Design review of an antibody Fv against a DUF7768 protein

A tyrosine at the end of a helix is the landmark of this site, with a serine beside it and several arginines and glutamates on the surrounding helices. The target is a DUF7768 domain-containing protein from Pseudomonadota, and the binder is an antibody Fv. Every structure and binding effect here is a computed estimate, presumably sensible but never measured.

Target sequence: MLEEAEDRVARAAIEGRQMRAGGTVISCLPKPYHDSRKPLVILESPYGGNVARNTEYARACLLDCLRRGEAPIASHLLHTQVLDDMRPDERELGIEAGLAWYRVAEKCVVYEDFGMSRGMAEGTARARSYGVPVEYRRLEGWRVAA

Starting design: VH: QVQLQESGPGLVKPSETLSLTCTVSGFSFSNVAVHWVRQAPGKGLEWLGVILAGGRTNYNTPFTSRLTISVDTSKNQFSLKLSSVTAADTAVYYCARIYLAGFDHWGQGTLVTVSS VL: EIVLTQSPDFQSVTPKEKVTITCRASQSVYFALHWYQQKPDQSPKLLIKHASTLESGIPSRFSGSGSGTDFTLTINSLEAEDAATYYCQQDWDTPDTFGQGTKLEIK

Modelled complex:
Amino acid sequence: MLEEAEDRVARAAIEGRQMRAGGTVISCLPKPYHDSRKPLVILESPYGGNVARNTEYARACLLDCLRRGEAPIASHLLHTQVLDDMRPDERELGIEAGLAWYRVAEKCVVYEDFGMSRGMAEGTARARSYGVPVEYRRLEGWRVAA
Amino acid sequence: QVQLQESGPGLVKPSETLSLTCTVSGFSFSNVAVHWVRQAPGKGLEWLGVILAGGRTNYNTPFTSRLTISVDTSKNQFSLKLSSVTAADTAVYYCARIYLAGFDHWGQGTLVTVSS
Amino acid sequence: EIVLTQSPDFQSVTPKEKVTITCRASQSVYFALHWYQQKPDQSPKLLIKHASTLESGIPSRFSGSGSGTDFTLTINSLEAEDAATYYCQQDWDTPDTFGQGTKLEIK
């Protein structure tokens, strides 16, 4: 279950940096945000099934990547806004459109708090077959005791 | 029409460098990964490594000190060099591609014999 | 590295019979398991991807099943042209590995 504190942190990050003359400094960004080198990462997390829960989870994973100083791409959040993942042809179209990211991504990051779905397993293996290193992650505090 | 074609010398002397080229056609060069796989006579398949069109590589651990896989996008060619060869490196060498899953296209293979 | 163990190593089969080949992984590969057919002096040919998805152009008598560590390739009503060596392969973890192969001969 996503704690309400995590929602507040995510909402603060979305609201962005606030600037006042001589005022508040938003520190949601890493200390070295002046460093323009951000590793490009492909984000893997579940989508199908409980879409509402999985979308909230994917947003939390995205924030985790950003806080690590990474440049994440979560095509399952993006492509599903215009493609129906339940149609095999449209799901494949979304996956095919995402293949170009393997050329530039430094790694694939897999968030496994809800286990490894078939879609996640397929995407993870594909990243490895394209020579993209895989890193497994869990969100601190997300996995509440079962 | 997806095609992969291996070429190179069929005979290499021990301690020298095995050098092969895989010429590819019929697919978007930038959106696939090319792997090298070999098969010793009468034996099974052994994965050697992978390269993307952008040059990132990953090699099977026993080969990391001897293997170089490279790409020349202007020629639609992938290359394999294996240094310090021995008789144990005698095999049919394949290049193969991954698009969505599995090695869906293979070259015809080229036999390389390491013999003095 | 993940070891794939096929069974049997060799099988002599009469046409029209059902053939079952197994592949066991030393650790879970989830669904990242693929099957290939290789005839003498030819390159391997992809039959089944992701444990159970039939590759385009492969006859429907071929099917695959399983997940995790235990996988099966089935050939229903074997044909003479199916005499070949069959390999499973995983791409879940580096390095990619292949099973040792299963040779099918026709009686």

Numbering runs sequentially along each chain. Binder residues are marked heavy or light, and all others belong to the target. At the start, the heavy loops surround Tyr130, while the light loops cover the stretch from Met116 to Ser129. Each variant makes one mutation in the working design, the best so far, and is compared with it.

Changing heavy leucine 52 to phenylalanine, in CDR-H2, makes the modelled interaction weaker. The leucine rests against Tyr102 and Tyr130, whereas the variant cannot be placed on the target with confidence. The ring may be too bulky for this space, though there are no reliable new contacts to confirm it. Leucine stays in the working design.

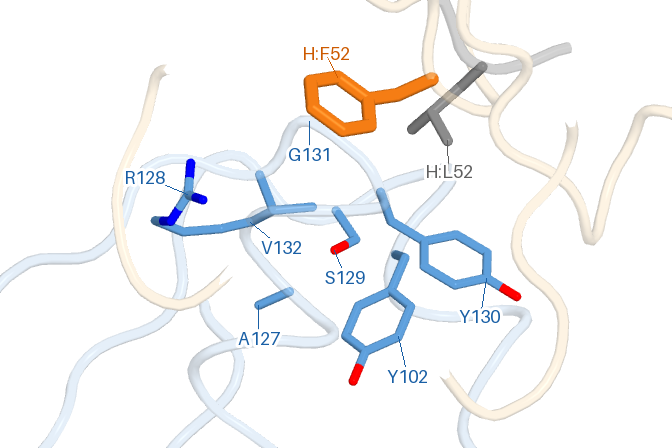
Heavy leucine 52 (gray) to phenylalanine (orange), overlaid on the earlier design's pose, with target residues including Tyr102 and Tyr130 in blue. Each close-up shows one of several predicted models, with close polar atoms joined by dashes; only those that persist from model to model count as bonds in the text.

With light aspartate 96 to phenylalanine, in CDR-L3, the modelled interaction gets stronger. The aspartate has no consistent partner on the target, but the ring lies against Arg128 and Ser129. Elsewhere, heavy Asn31 gains a hydrogen bond to Arg103, and heavy Leu100 settles against Arg126. The benefit probably comes from replacing an unused charge with a surface that fills out the interface. This mutation is carried forward.

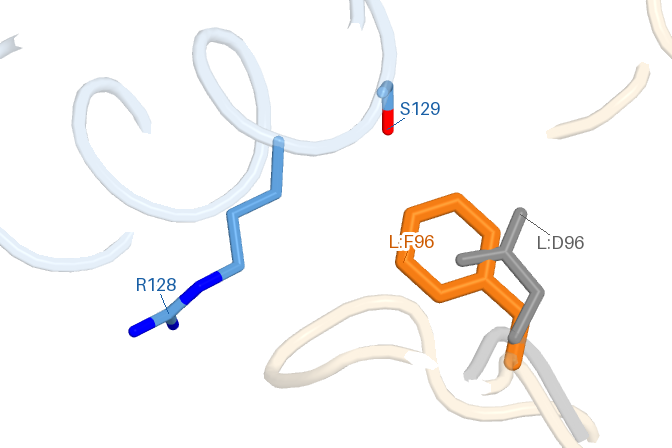
Light aspartate 96 to phenylalanine, with target Arg128 and Ser129.

Mutating light aspartate 91 to isoleucine, in the same loop, leaves the modelled interaction far weaker. The aspartate hydrogen-bonds to Ser129, and with isoleucine no dependable binding arrangement emerges. A hydrocarbon side chain cannot accept that bond, so it may leave the serine hydroxyl enclosed without a partner. The aspartate is retained.

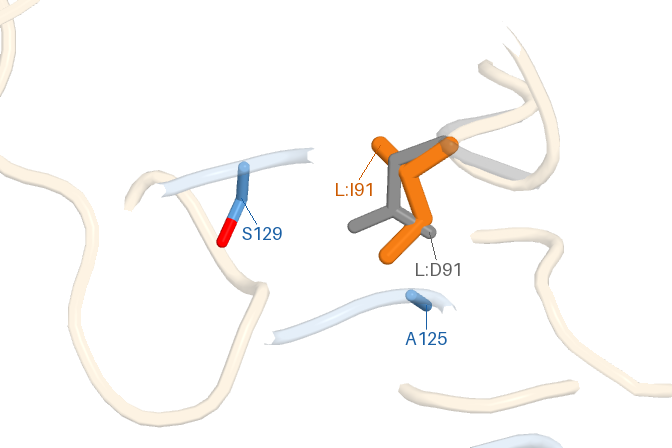
Light aspartate 91 to isoleucine, with target Ala125 and Ser129.

Light tyrosine 30 to valine, in CDR-L1, leaves the modelled interaction about the same. Tyrosine touches Met116 and Ala121, while the shorter valine reaches only Ala121. Hydrogen bonds appear from light His50 to Glu122 and from light Ser52 to Arg118, and the one from heavy Asn31 to Arg103 disappears. These shifts may cancel out, and the working design keeps tyrosine.

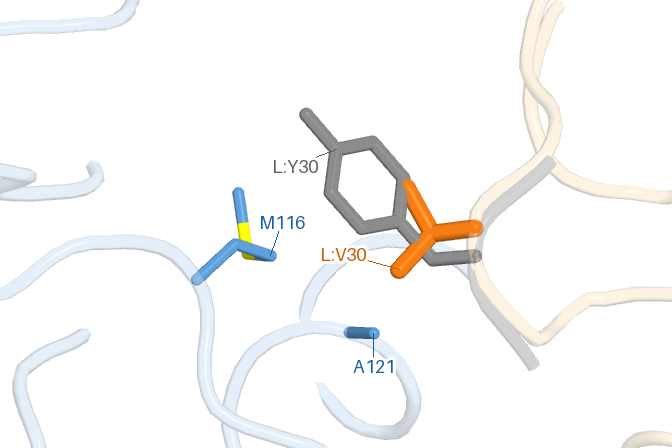
Light tyrosine 30 to valine, with target Met116 and Ala121.

In CDR-H3, heavy leucine 100 to isoleucine makes little difference to the modelled interaction. Leucine lies against Ile95, Leu99 and Arg126, and isoleucine against Glu92 and Ile95. The backbone hydrogen bond to Arg126 survives, which suggests that either hydrophobic shape serves while the main chain holds its place. Leucine remains.

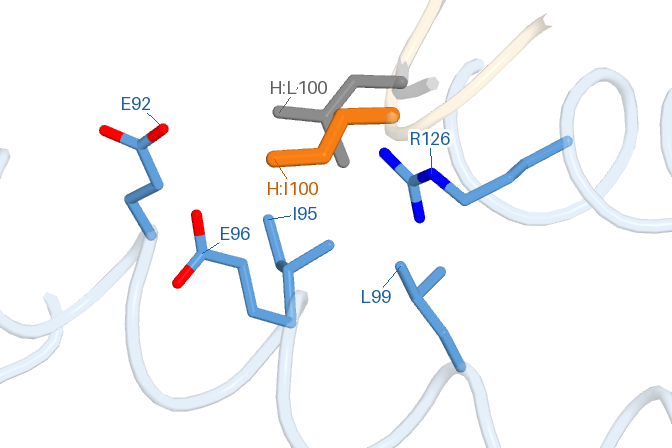
Heavy leucine 100 to isoleucine, with target Glu92, Ile95, Leu99 and Arg126.

The variant taking light phenylalanine 31 to histidine, in CDR-L1, has a stronger modelled interaction. Both rings sit against Arg118, and the contact changes lie in the heavy chain. Heavy Asn31 now touches Glu96 and bonds to the backbone of Ala100, and heavy Leu100 adds a backbone hydrogen bond to Tyr130. Meanwhile, heavy Ser30 and heavy Asn31 give up contacts with Arg103. A smaller, more polar ring may suit the charged arginine, but the local contacts do not explain the gain. Histidine joins the working design.

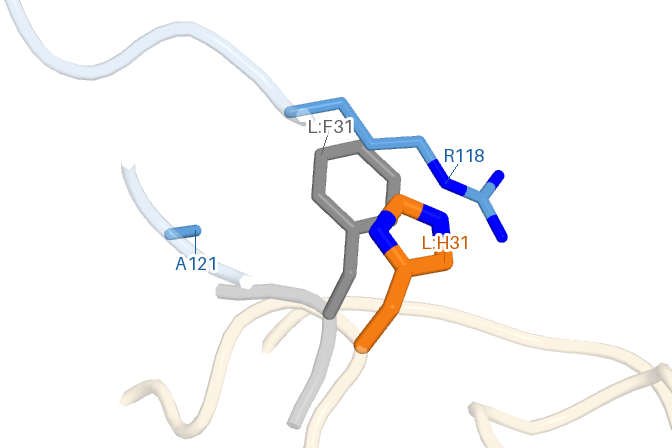
Light phenylalanine 31 to histidine, with target Arg118 and Ala121.

Changing heavy leucine 52 to asparagine makes the modelled interaction far stronger. Where leucine only leans on Tyr102 and Tyr130, asparagine hydrogen-bonds to the backbone of both and still rests against Tyr130. Heavy Ser30 recovers its contacts with Arg103, and heavy Ala53 meets that residue too, although the heavy-chain contacts gained with light His31 are lost. Taken with the phenylalanine result, this suggests a tight space lined by backbone groups, better served by a small amide than by hydrophobic bulk. The asparagine is adopted.

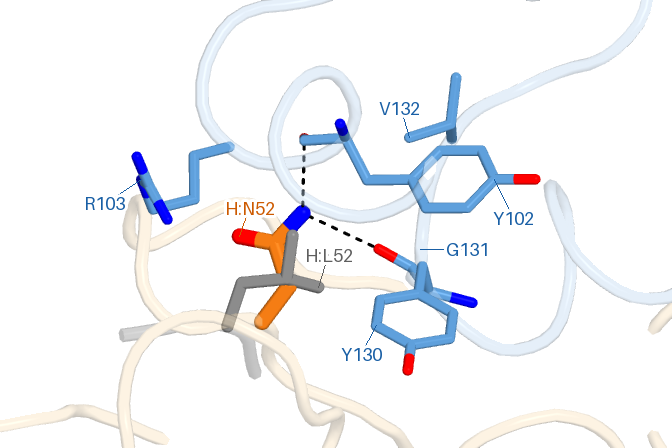
Heavy leucine 52 to asparagine, with target Tyr102, Arg103 and Tyr130.

With heavy glycine 54 to glutamate, also in CDR-H2, the modelled interaction gets weaker. Glycine only grazes Arg103, and glutamate lies against it without forming a salt bridge. Heavy Ser30 loses its hydrogen bonds to Arg103, and heavy Asn52 loses its bond to the Tyr102 backbone. The added side chain seems to disturb its neighbours more than it contributes, so glycine stays.

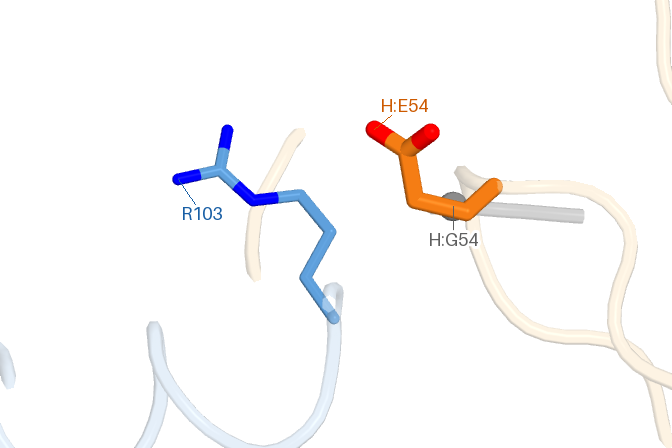
Heavy glycine 54 to glutamate, with target Arg103.

Next door, heavy alanine 53 to valine leaves the modelled interaction essentially unchanged. Either side chain contacts Arg103. With valine, heavy Ser30 loses some of its hold on that arginine, and light His50 loses its backbone hydrogen bond to Arg118. The extra bulk appears tolerable without being useful, and alanine is kept.

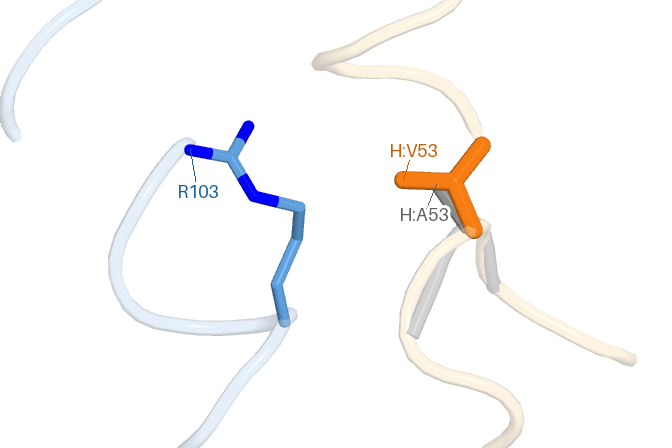
Heavy alanine 53 to valine, with target Arg103.

After heavy arginine 56 to lysine, further along CDR-H2, the modelled interaction holds steady. Lysine preserves the hydrogen bond to the Ala105 backbone but drops the contacts with Glu106, Gly131 and Val132. A long hydrogen-bond donor may be all this position needs. The working design continues with arginine.

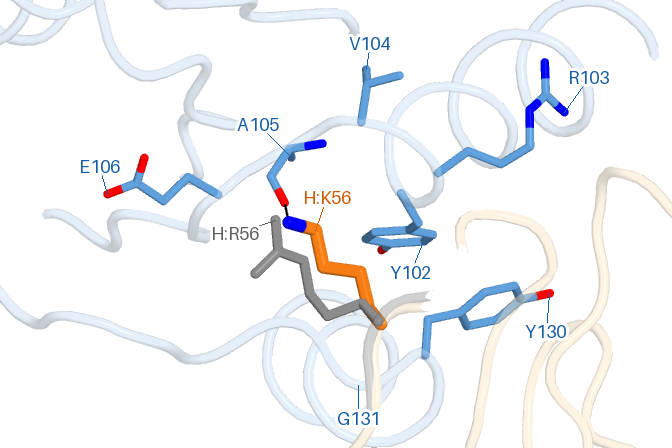
Heavy arginine 56 to lysine, with target Ala105, Glu106 and Gly131 among the residues drawn.

Mutating light histidine 50 to asparagine, in CDR-L2, gives a modelled interaction of similar strength. The backbone hydrogen bond to Arg118 persists while the contact with Glu122 goes, implying that the ring adds little there. The mutation is not taken up.

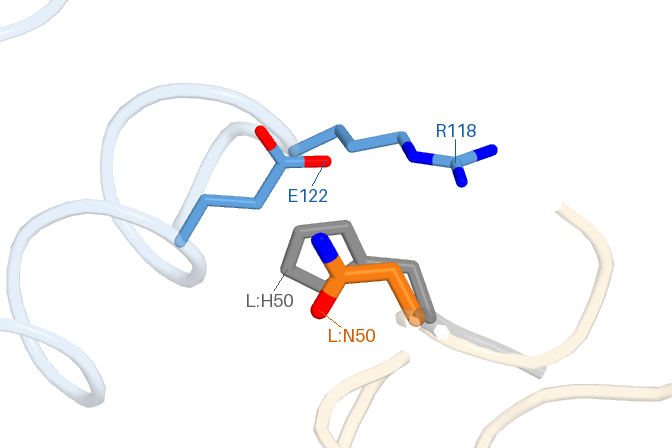
Light histidine 50 to asparagine, with target Arg118 and Glu122.

Heavy tyrosine 99 to asparagine, in CDR-H3, has no clear effect on the modelled interaction. Tyrosine hydrogen-bonds to Glu96 and lies across Glu96 and Leu99, whereas asparagine keeps only the backbone bond to Tyr130. Heavy Ile98 gains contact with Tyr130, and heavy Leu100 trades packing against Arg126 for Glu92. Heavy Ser30 loses its packing with Arg103, and heavy Asn31 a hydrogen bond to Glu96. The main chain may matter more here than the ring, or the neighbours may compensate. Tyrosine is retained.

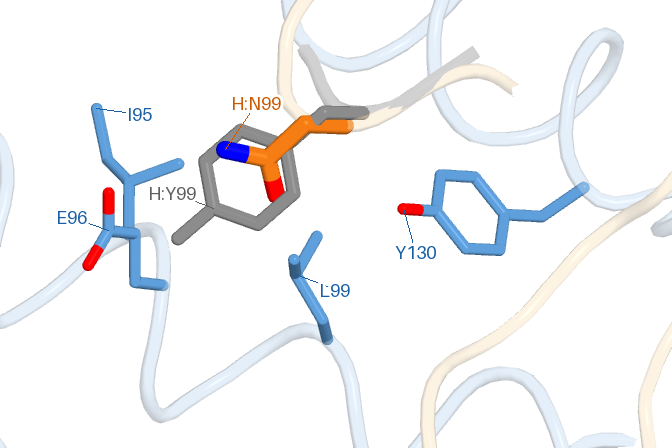
Heavy tyrosine 99 to asparagine, with target Glu96, Leu99 and Tyr130.

With light aspartate 93 to leucine, in CDR-L3, the modelled interaction is much as before. The aspartate forms a salt bridge with Arg128, which leucine merely brushes. Salt bridges often yield little net benefit when water competes for both charges, and that may apply here. Aspartate stays.

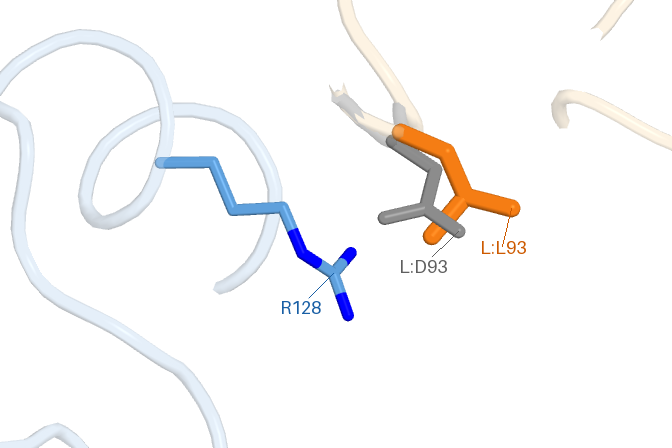
Light aspartate 93 to leucine, with target Arg128.

Changing heavy glycine 54 to glutamine makes the modelled interaction far weaker. Glutamine rests against Arg103, which glycine hardly reaches, while heavy Ala53 loses its contact with that residue. This exchange alone does not explain so large a drop. Since glutamate also does harm, the loop probably needs glycine's small size or backbone freedom, and glutamate's charge may soften the penalty near an arginine. Glycine is kept.

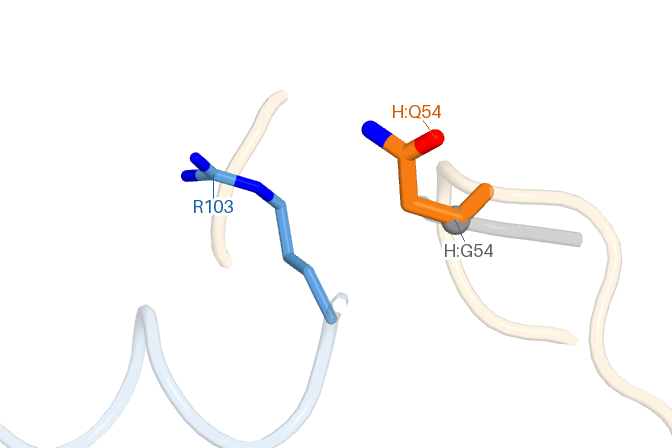
Heavy glycine 54 to glutamine, with target Arg103.

The best design of the series combines light aspartate 96 to phenylalanine, light phenylalanine 31 to histidine and heavy leucine 52 to asparagine. Its modelled interaction is far stronger than that of the starting design, and its interface is predicted with confidence.

Final design: VH: QVQLQESGPGLVKPSETLSLTCTVSGFSFSNVAVHWVRQAPGKGLEWLGVINAGGRTNYNTPFTSRLTISVDTSKNQFSLKLSSVTAADTAVYYCARIYLAGFDHWGQGTLVTVSS VL: EIVLTQSPDFQSVTPKEKVTITCRASQSVYHALHWYQQKPDQSPKLLIKHASTLESGIPSRFSGSGSGTDFTLTINSLEAEDAATYYCQQDWDTPFTFGQGTKLEIK

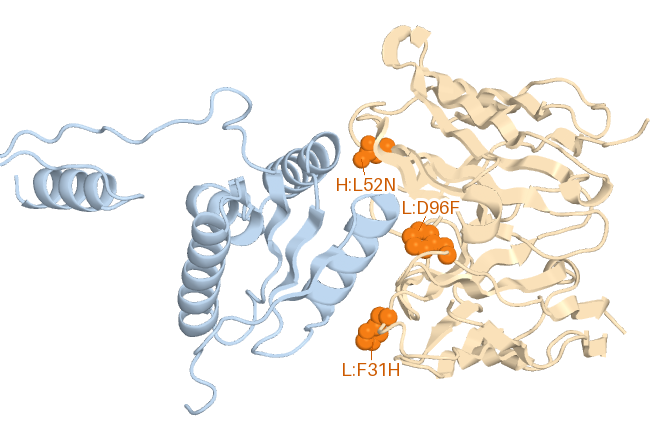
The whole final complex, with the target in pale blue, the binder in pale orange and the side chains that differ from the start as orange spheres.

The predictions favor a binder that surrounds Ser129 and Tyr130 and satisfies the polar groups around them. That means a small amide at heavy 52 for the Tyr102 and Tyr130 backbones, an acceptor such as aspartate at light 91 for Ser129, and an aromatic ring at light 96 against Arg128 and Ser129. Beside Arg118, they prefer histidine to phenylalanine at light 31. Heavy His35, light Trp92 and the CDR-H3 backbone hydrogen bonds engage the site in both the starting and final designs, though no variant tests their removal.

The predictions are indifferent to the replacements tried at heavy 53, 56, 99 and 100 and at light 30, 50 and 93, even where a salt bridge is lost. They argue against a bulky ring at heavy 52, a hydrophobic side chain at light 91, and a long side chain in place of glycine at heavy 54.